The target was a transcription-repair-coupling factor C-terminal domain-containing protein from a Clostridiales bacterium, possibly a single domain of it. The site was a largely helical surface bordered by a loop, with nonpolar side chains lying among charged ones.

Target sequence: MDSVGYDLYLRILADAISQEQGGKSHEVKKETGIDLILDAFIPEKYVSGSEMRIDIYKKIASVVNEEDIAELTDELIDRFGDIPQPVLNLFLIAQIKNLCELLGISKVTQVGNEVTFLLEEEQDLPLAALSALAAVFTPRVNLIFTPHPCFVLKKGNANLSDEVYELLVHYKNIKAHS

Starting minibinder, 66 residues: PNLTPEEKAALTEEYKRRFDEALRRAREAGRPPRGGAAIVLLFAEVDAYGLDSDAIDPIVERFLDQ

Folding the sequences together gives this model.
């Protein structure tokens, strides 16, 4: 539900940059689209002022590593109390975004109990790493090469968003040890 | 990226326009999204291009107020 505006927004941006450049390819390709079914927001009862909520959204958007998350977590607990799940889900979105950018994943799309990870266009796909990833999660991860290279995760026993995060961490570790 | 100031300004205004349009369509469909993930990703994108995130605040505030 919440992802509809994000996906459309990114496509609009890519089109605008193309039009400005006369159709020339742009570095917009590094944008990561995330369309997960996840209740992620800052509740008004947790942070009541709209200006303050926007400030917190910006801080979450600036997260790049676990130290940033730890510092922001400490700040939020000190200022507002225990962090509600919808805010923890925002942290998860930021972490997934950072992993996707690192791993060359341009889009993550959930439909029902399946999540598709669209790979960035590259001359050489890291086939050994992708095969190793699929083997770790077999039979729940499938590689698909047409019309565009992607892999698809089927839901297991845990929350799908948590499984998405775990899958991406595994992929990062596999690529780091190649 | 290597965007000129004019390109950055144009991109910022296009973000505003398209975000407002997405919000309008969600309201017309009767299913306004909570939009928190979209807001985080919008600000991350704005920051990545070196755009003025403060210029984006009014469209996000409008979305939060519905």
């Amino acid at each position: 539900m919440d992802s509809v505006g994000y996906d459309l927004y990114l496509r609009i941006l890519a089109d605008a940059i193309s039009q400005e450049q006369g159709g020339k390819s742009h570095e917009v390709k590094k944008e990561t689209g995330i369309d997960l079914i996840l209740d992620a927001f800052i509740p008004e009862k947790y942070v009541s002022g709209s200006e303050m909520r926007i400030d917190i959204y910006k801080k979450i958007a600036s997260v790049v590593n676990e130290e940033d998350i730890a510092e922001l977590t400490d700040e939020l607990i000190d200022r507002f109390g225990d962090i509600p799940q919808p805010v923890l889900n925002l942290f998860l979105i930021a972490q997934i975004k950072n992993l996707c950018e690192l791993l060359g994943i341009s889009k993550v799309t959930q439909v029902g109990n399946e999540v598709t990870f669209l790979l960035e266009e590259e001359q050489d796909l890291p086939l050994a790493a992708l095969s190793a990833l699929a083997a770790v999660f077999t039979p729940r991860v499938n590689l698909i090469f047409t019309p565009h290279p992607c892999f698809v995760l089927k839901k297991g026993n845990a929350n799908l968003s948590d499984e998405v995060y775990e899958l991406l961490v595994h992929y990062k570790n596999i690529k780091a040890h190649s | 990226p290597n965007l000129t100031p004019e390109e950055k300004a144009a991109l910022t205004e296009e973000y505003k326009r398209r975000f407002d349009e997405a919000l309008r369509r969600a309201r017309e469909a009767g299913r306004p999204p909570r939009g928190g993930a979209a807001i985080v990703l919008l600000f991350a994108e704005v920051d990545a291009y070196g755009l003025d995130s403060d210029a984006i605040d009014p469209i996000v505030e409008r979305f939060l107020d519905q």

All structures and effects on binding here were a computational model's plausible guesses, not measurements.

At the start, the binder's second helix laid Ile39, Val40, Leu41 and Phe43 across a patch that included target Ile54, Tyr57, Ile60, Ala61 and Ile93. Its third helix met target Ser50, Ile54, Tyr57 and Lys58, and its first leaned on target Tyr9 and Leu13.

Following E7R, the binder was predicted to hold the target less tightly. Glu7, in the first helix, had only grazed target Gln21, whereas arginine formed a salt bridge with target Glu20. However, the binder shifted and its Arg34 lost a salt bridge to target Asp39, which may have outweighed the gain.

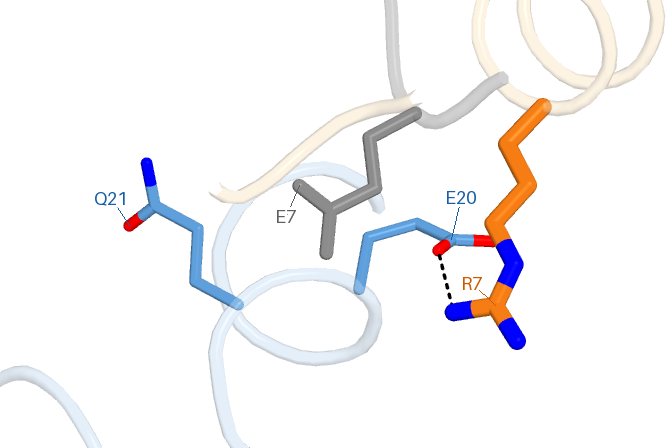
E7R near target Glu20 and Gln21, with the old side chain in gray, the new one in orange and target residues in blue. Each close-up shows one of several predicted models, with close polar atoms joined by dashes; a bond that most other predictions lack is treated as absent in the text.

R34K with V40A was a probable impairment. In the second helix, Lys34 gave up arginine's salt bridge to target Asp39 and its contact with target Phe41, while Ala40 lost valine's fit against target Ile60 and Ala61. Either loss could have been responsible.

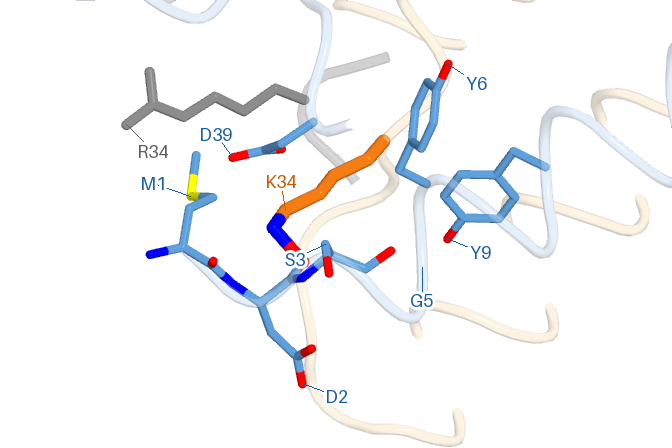
R34K, with the old binder laid onto the new pose, near target Asp2, Ser3 and Asp39.

Once I56F was introduced, the modelled binding became tighter, and this variant became the best design so far. Neither side chain at this third-helix position kept contact with the target. The pose moved and binder Asp47 gained a hydrogen bond to target Ser62, so the larger ring may have acted indirectly, by adjusting how the helices sat.

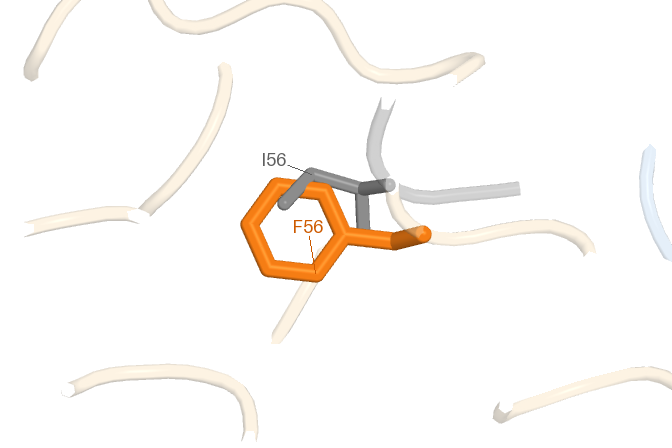
I56F, with no target residue close enough to be drawn.

Binding-wise, the P1M variant was predicted to be about unchanged, and it was set aside. The terminal proline had made no lasting contact, while methionine and nearby binder Leu3 both settled against target Ile17. This peripheral nonpolar contact apparently added little.

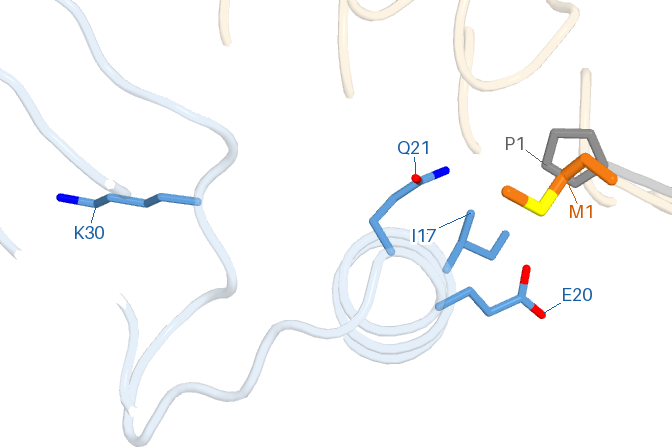
P1M near target Ile17, Glu20, Gln21 and Lys30.

E7Q was likely a wash. Glu7 had no stable partner on the target in the best design so far, and the neutral glutamine merely brushed target Ile17, suggesting that the negative charge was dispensable.

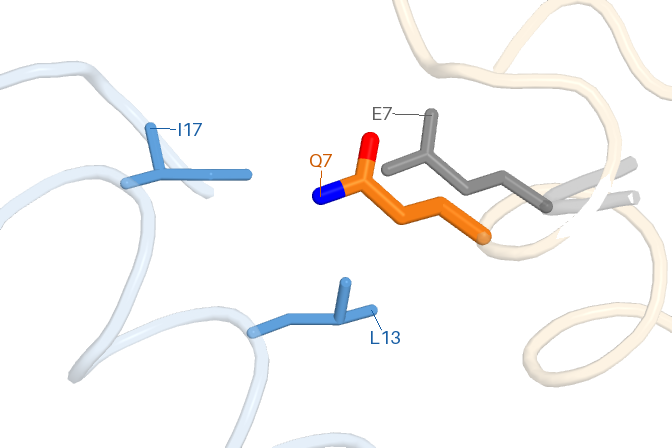
E7Q beside target Leu13 and Ile17.

Following P1M and R31H together, the binder was expected to bind more tightly, and both mutations were carried forward with I56F. Neither loop position held a steady target contact before or after, so the contacts did not explain the gain. Since P1M alone had been neutral, the benefit presumably came from His31 or from the combination.

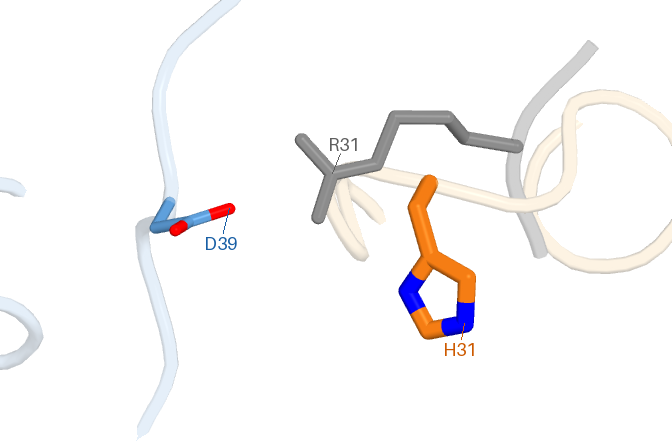
R31H near target Asp39.

L41G with A44N was a probable wash. In the second helix, Leu41 had rested on target Ile34, Ile93 and Lys97, and glycine kept only a faint touch on the lysine. Asn44 retained alanine's contact with target Lys97 and added a hydrogen bond to the backbone of target Ala61, while binder Glu45 gained a salt bridge to that same lysine. The polar gains may have offset the lost packing, but the pair was not kept.

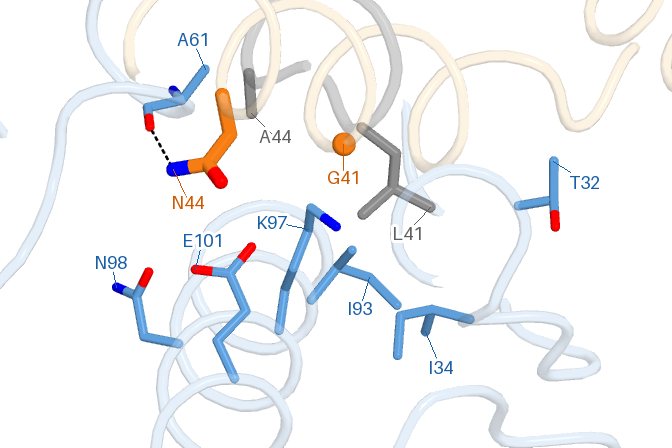
L41G and A44N among target Ile34, Ala61, Ile93 and Lys97.

Once V40K was introduced, the design became a far weaker binder in the prediction. Val40 had nestled against target Ile60 and Ala61. The variant could not be placed reliably on the target, so its contacts were unknown, but burying a long, charged side chain in that nonpolar spot was probably too costly.

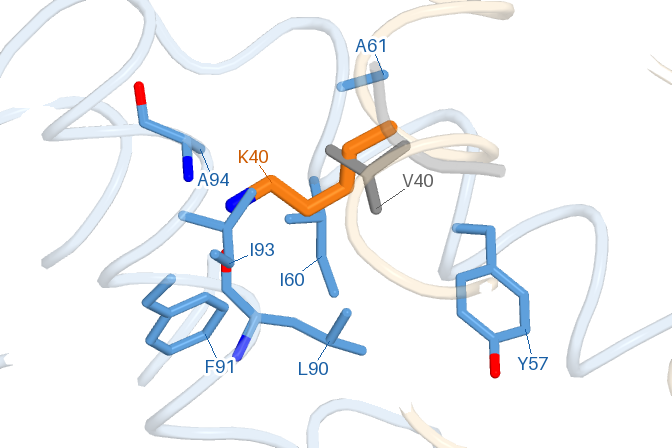
V40K, laid onto the earlier design's pose, among target Tyr57, Ile60, Ala61, Leu90 and Ile93.

In predicted binding, the R18I variant was impaired. Arg18, in the first helix, had just reached target Glu31, whereas isoleucine made no lasting contact and the pose moved. Even a loose attraction between opposite charges may have helped position this helix.

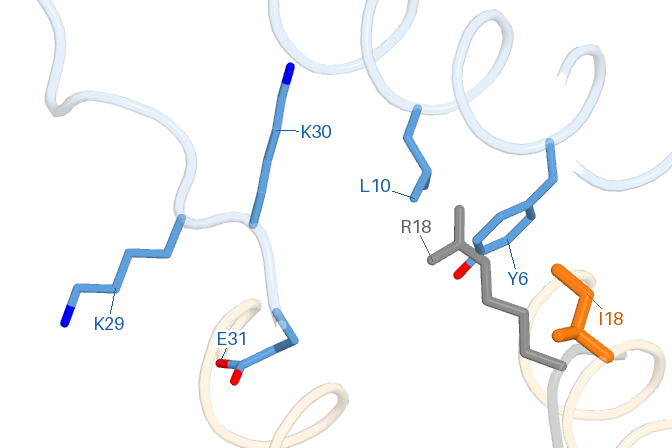
R18I near target Tyr6, Leu10, Lys29, Lys30 and Glu31.

V60H was likely a large setback. Both valine and histidine at this third-helix position lay against target Ile54, but neighboring binder Glu61 lost its hydrogen bond to target Ser50. The bulkier, more polar ring was plausibly a poor partner for an aliphatic side chain, even though the two still touched.

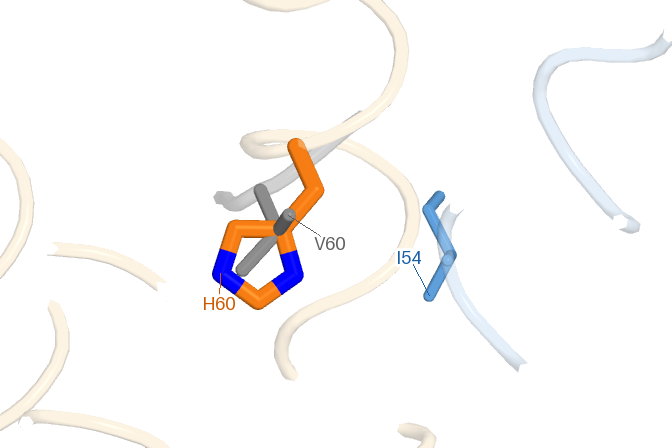
V60H against target Ile54.

Following A37L, the binder was predicted to bind less tightly. Leucine kept alanine's contact with target Ile93, but the binder moved and its Leu41, a turn further along the second helix, lost hold of that residue. The shape of leucine may have disturbed the packing next door.

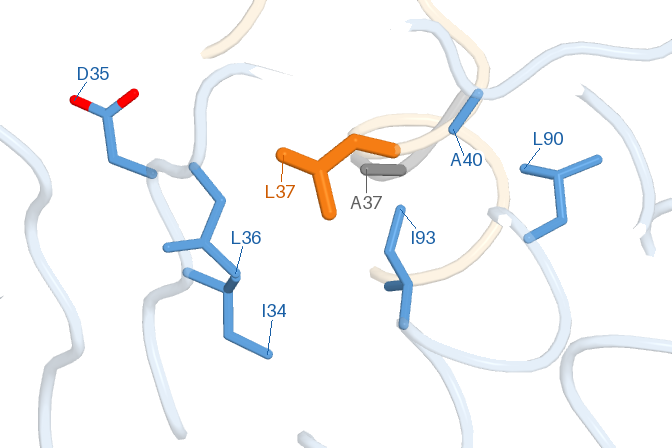
A37L among target Ile34, Leu36, Ala40, Leu90 and Ile93.

A10V with I39D was a probable impairment, and a large one. Val10, in the first helix, lost alanine's faint touch on target Leu13. Asp39, in the second, still lay on target Tyr57, but offered the aromatic ring a carboxylate where isoleucine had offered hydrocarbon. That mismatch seemed the likelier cause, although neither mutation was tried alone.

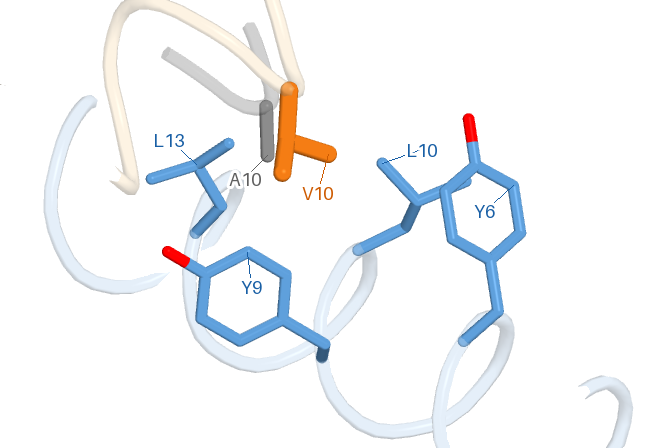
A10V near target Tyr6, Tyr9, Leu10 and Leu13.

Once R34K and L64I were introduced, the computed binding weakened. Arg34, which by then paired with target Asp35, gave way to a lysine with no steady partner. In the third helix, Ile64 kept leucine's contact with target Ile54 but traded target Tyr57 for Ser50 and Arg53. Both variants containing R34K had thus lost a salt bridge and fared worse, though each carried a second mutation.

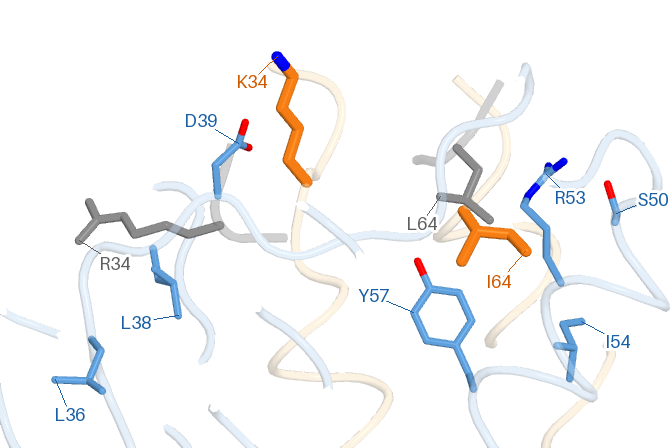
R34K and L64I with target Asp39, Ser50, Arg53, Ile54 and Tyr57.

Binding-wise, the L11Q variant was modelled as impaired. Leu11 had no persistent target contact in the best design so far, and glutamine only skimmed target Ile17 and Gln21. The contacts offered no clear reason, though a polar residue might have unsettled the packing of the first helix.

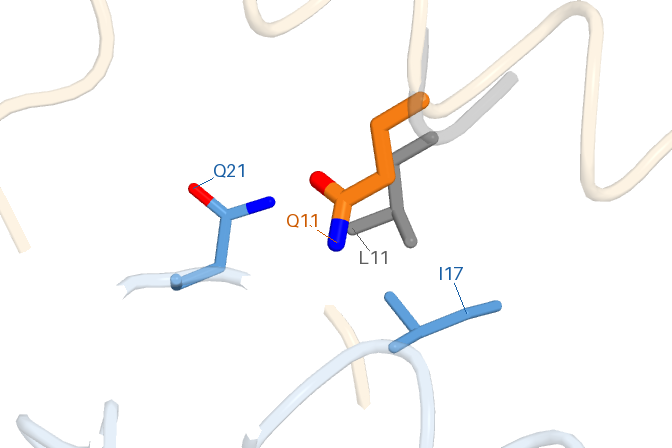
L11Q, with the old binder laid onto the new pose, near target Ile17 and Gln21.

P33E was likely an improvement, and it joined the best design so far. At the start of the second helix, Pro33 had touched only target Phe41. Glutamate kept that contact, lay against target Asp39 and made a backbone-to-backbone hydrogen bond with target Ala40, as did binder Ala37. Replacing the rigid proline may have let the main chain fit the target loop well enough to outweigh the like charge of target Asp39.

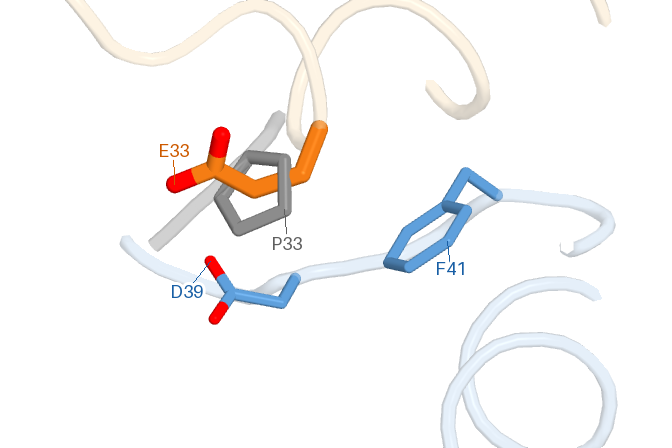
P33E beside target Asp39 and Phe41.

Following E33P and F56M, the binder was expected to bind far less tightly. With proline restored, position 33 left the target loop, and the backbone bonds from binder positions 33 and 37 to target Ala40 disappeared. Met56, like phenylalanine, stayed off the target. The variant removed two earlier beneficial mutations at once, so the loss could not be assigned to either alone.

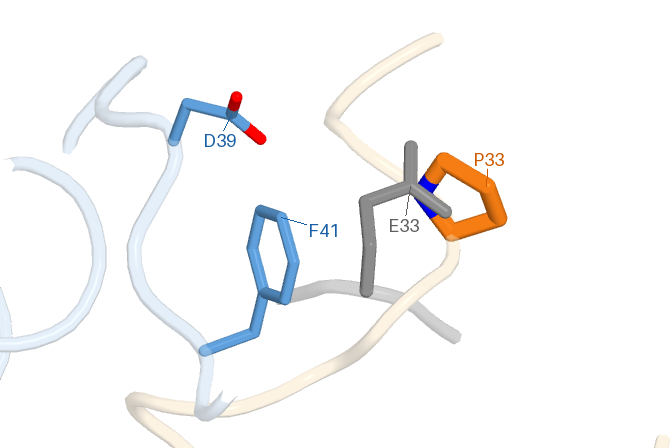
E33P beside target Asp39 and Phe41.

A37I was a probable wash and was not kept. Isoleucine preserved the contact with target Ile93 and leaned on target Ala40, where alanine had made a backbone hydrogen bond. Set beside A37L, this suggested that side-chain shape mattered more than size here.

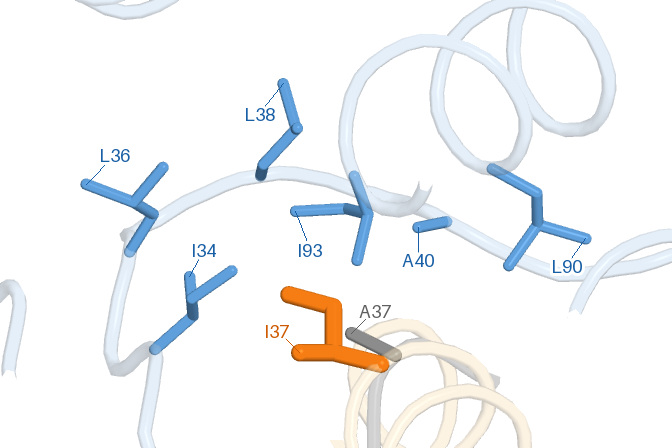
A37I among target Ile34, Leu36, Leu38, Ala40, Leu90 and Ile93.

The best design overall carried P1M, R31H, P33E and I56F. It was predicted to bind far better than the starting design, and its interface was modelled with confidence.

Final sequence: MNLTPEEKAALTEEYKRRFDEALRRAREAGHPERGGAAIVLLFAEVDAYGLDSDAFDPIVERFLDQ

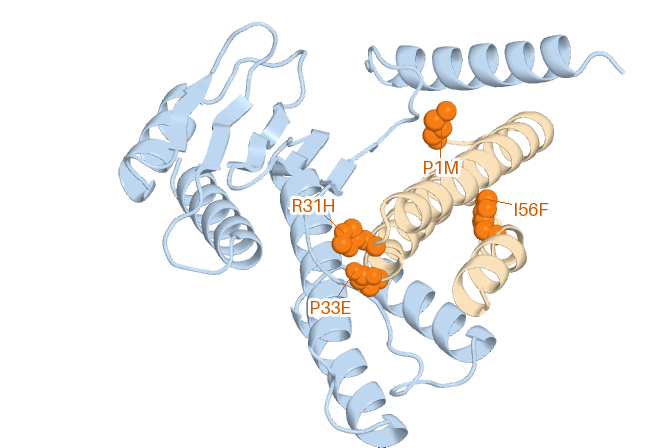
The whole final complex, with the target in pale blue, the binder in pale orange and side chains that differ from the start as orange spheres.

Taken together, the predictions favored a nonpolar center on the binder's second helix: Ile39 and Phe43 on target Tyr57, Val40 on target Ile60 and Ala61, and alanine or isoleucine at position 37 on target Ile93. Binder Leu41 extended this patch, although glycine was tolerated there alongside Asn44. On the third helix, the preferred design held aliphatic Val60 and Leu64 against target Ile54, with acidic Asp54 and Asp57 beside target Lys58 and Glu61 bonded to target Ser50.

Around that center, the predictions favored glutamate over proline at binder position 33, with the nearby backbone bonded to target Ala40, and they favored keeping binder Leu11, Arg18 and probably Arg34. Binder Phe56, and His31 together with Met1, appeared to help indirectly. The changes to avoid most were a charge at binder position 40, a bulky polar residue at 60 and, less certainly, an acid at 39, with leucine at 37 a smaller liability.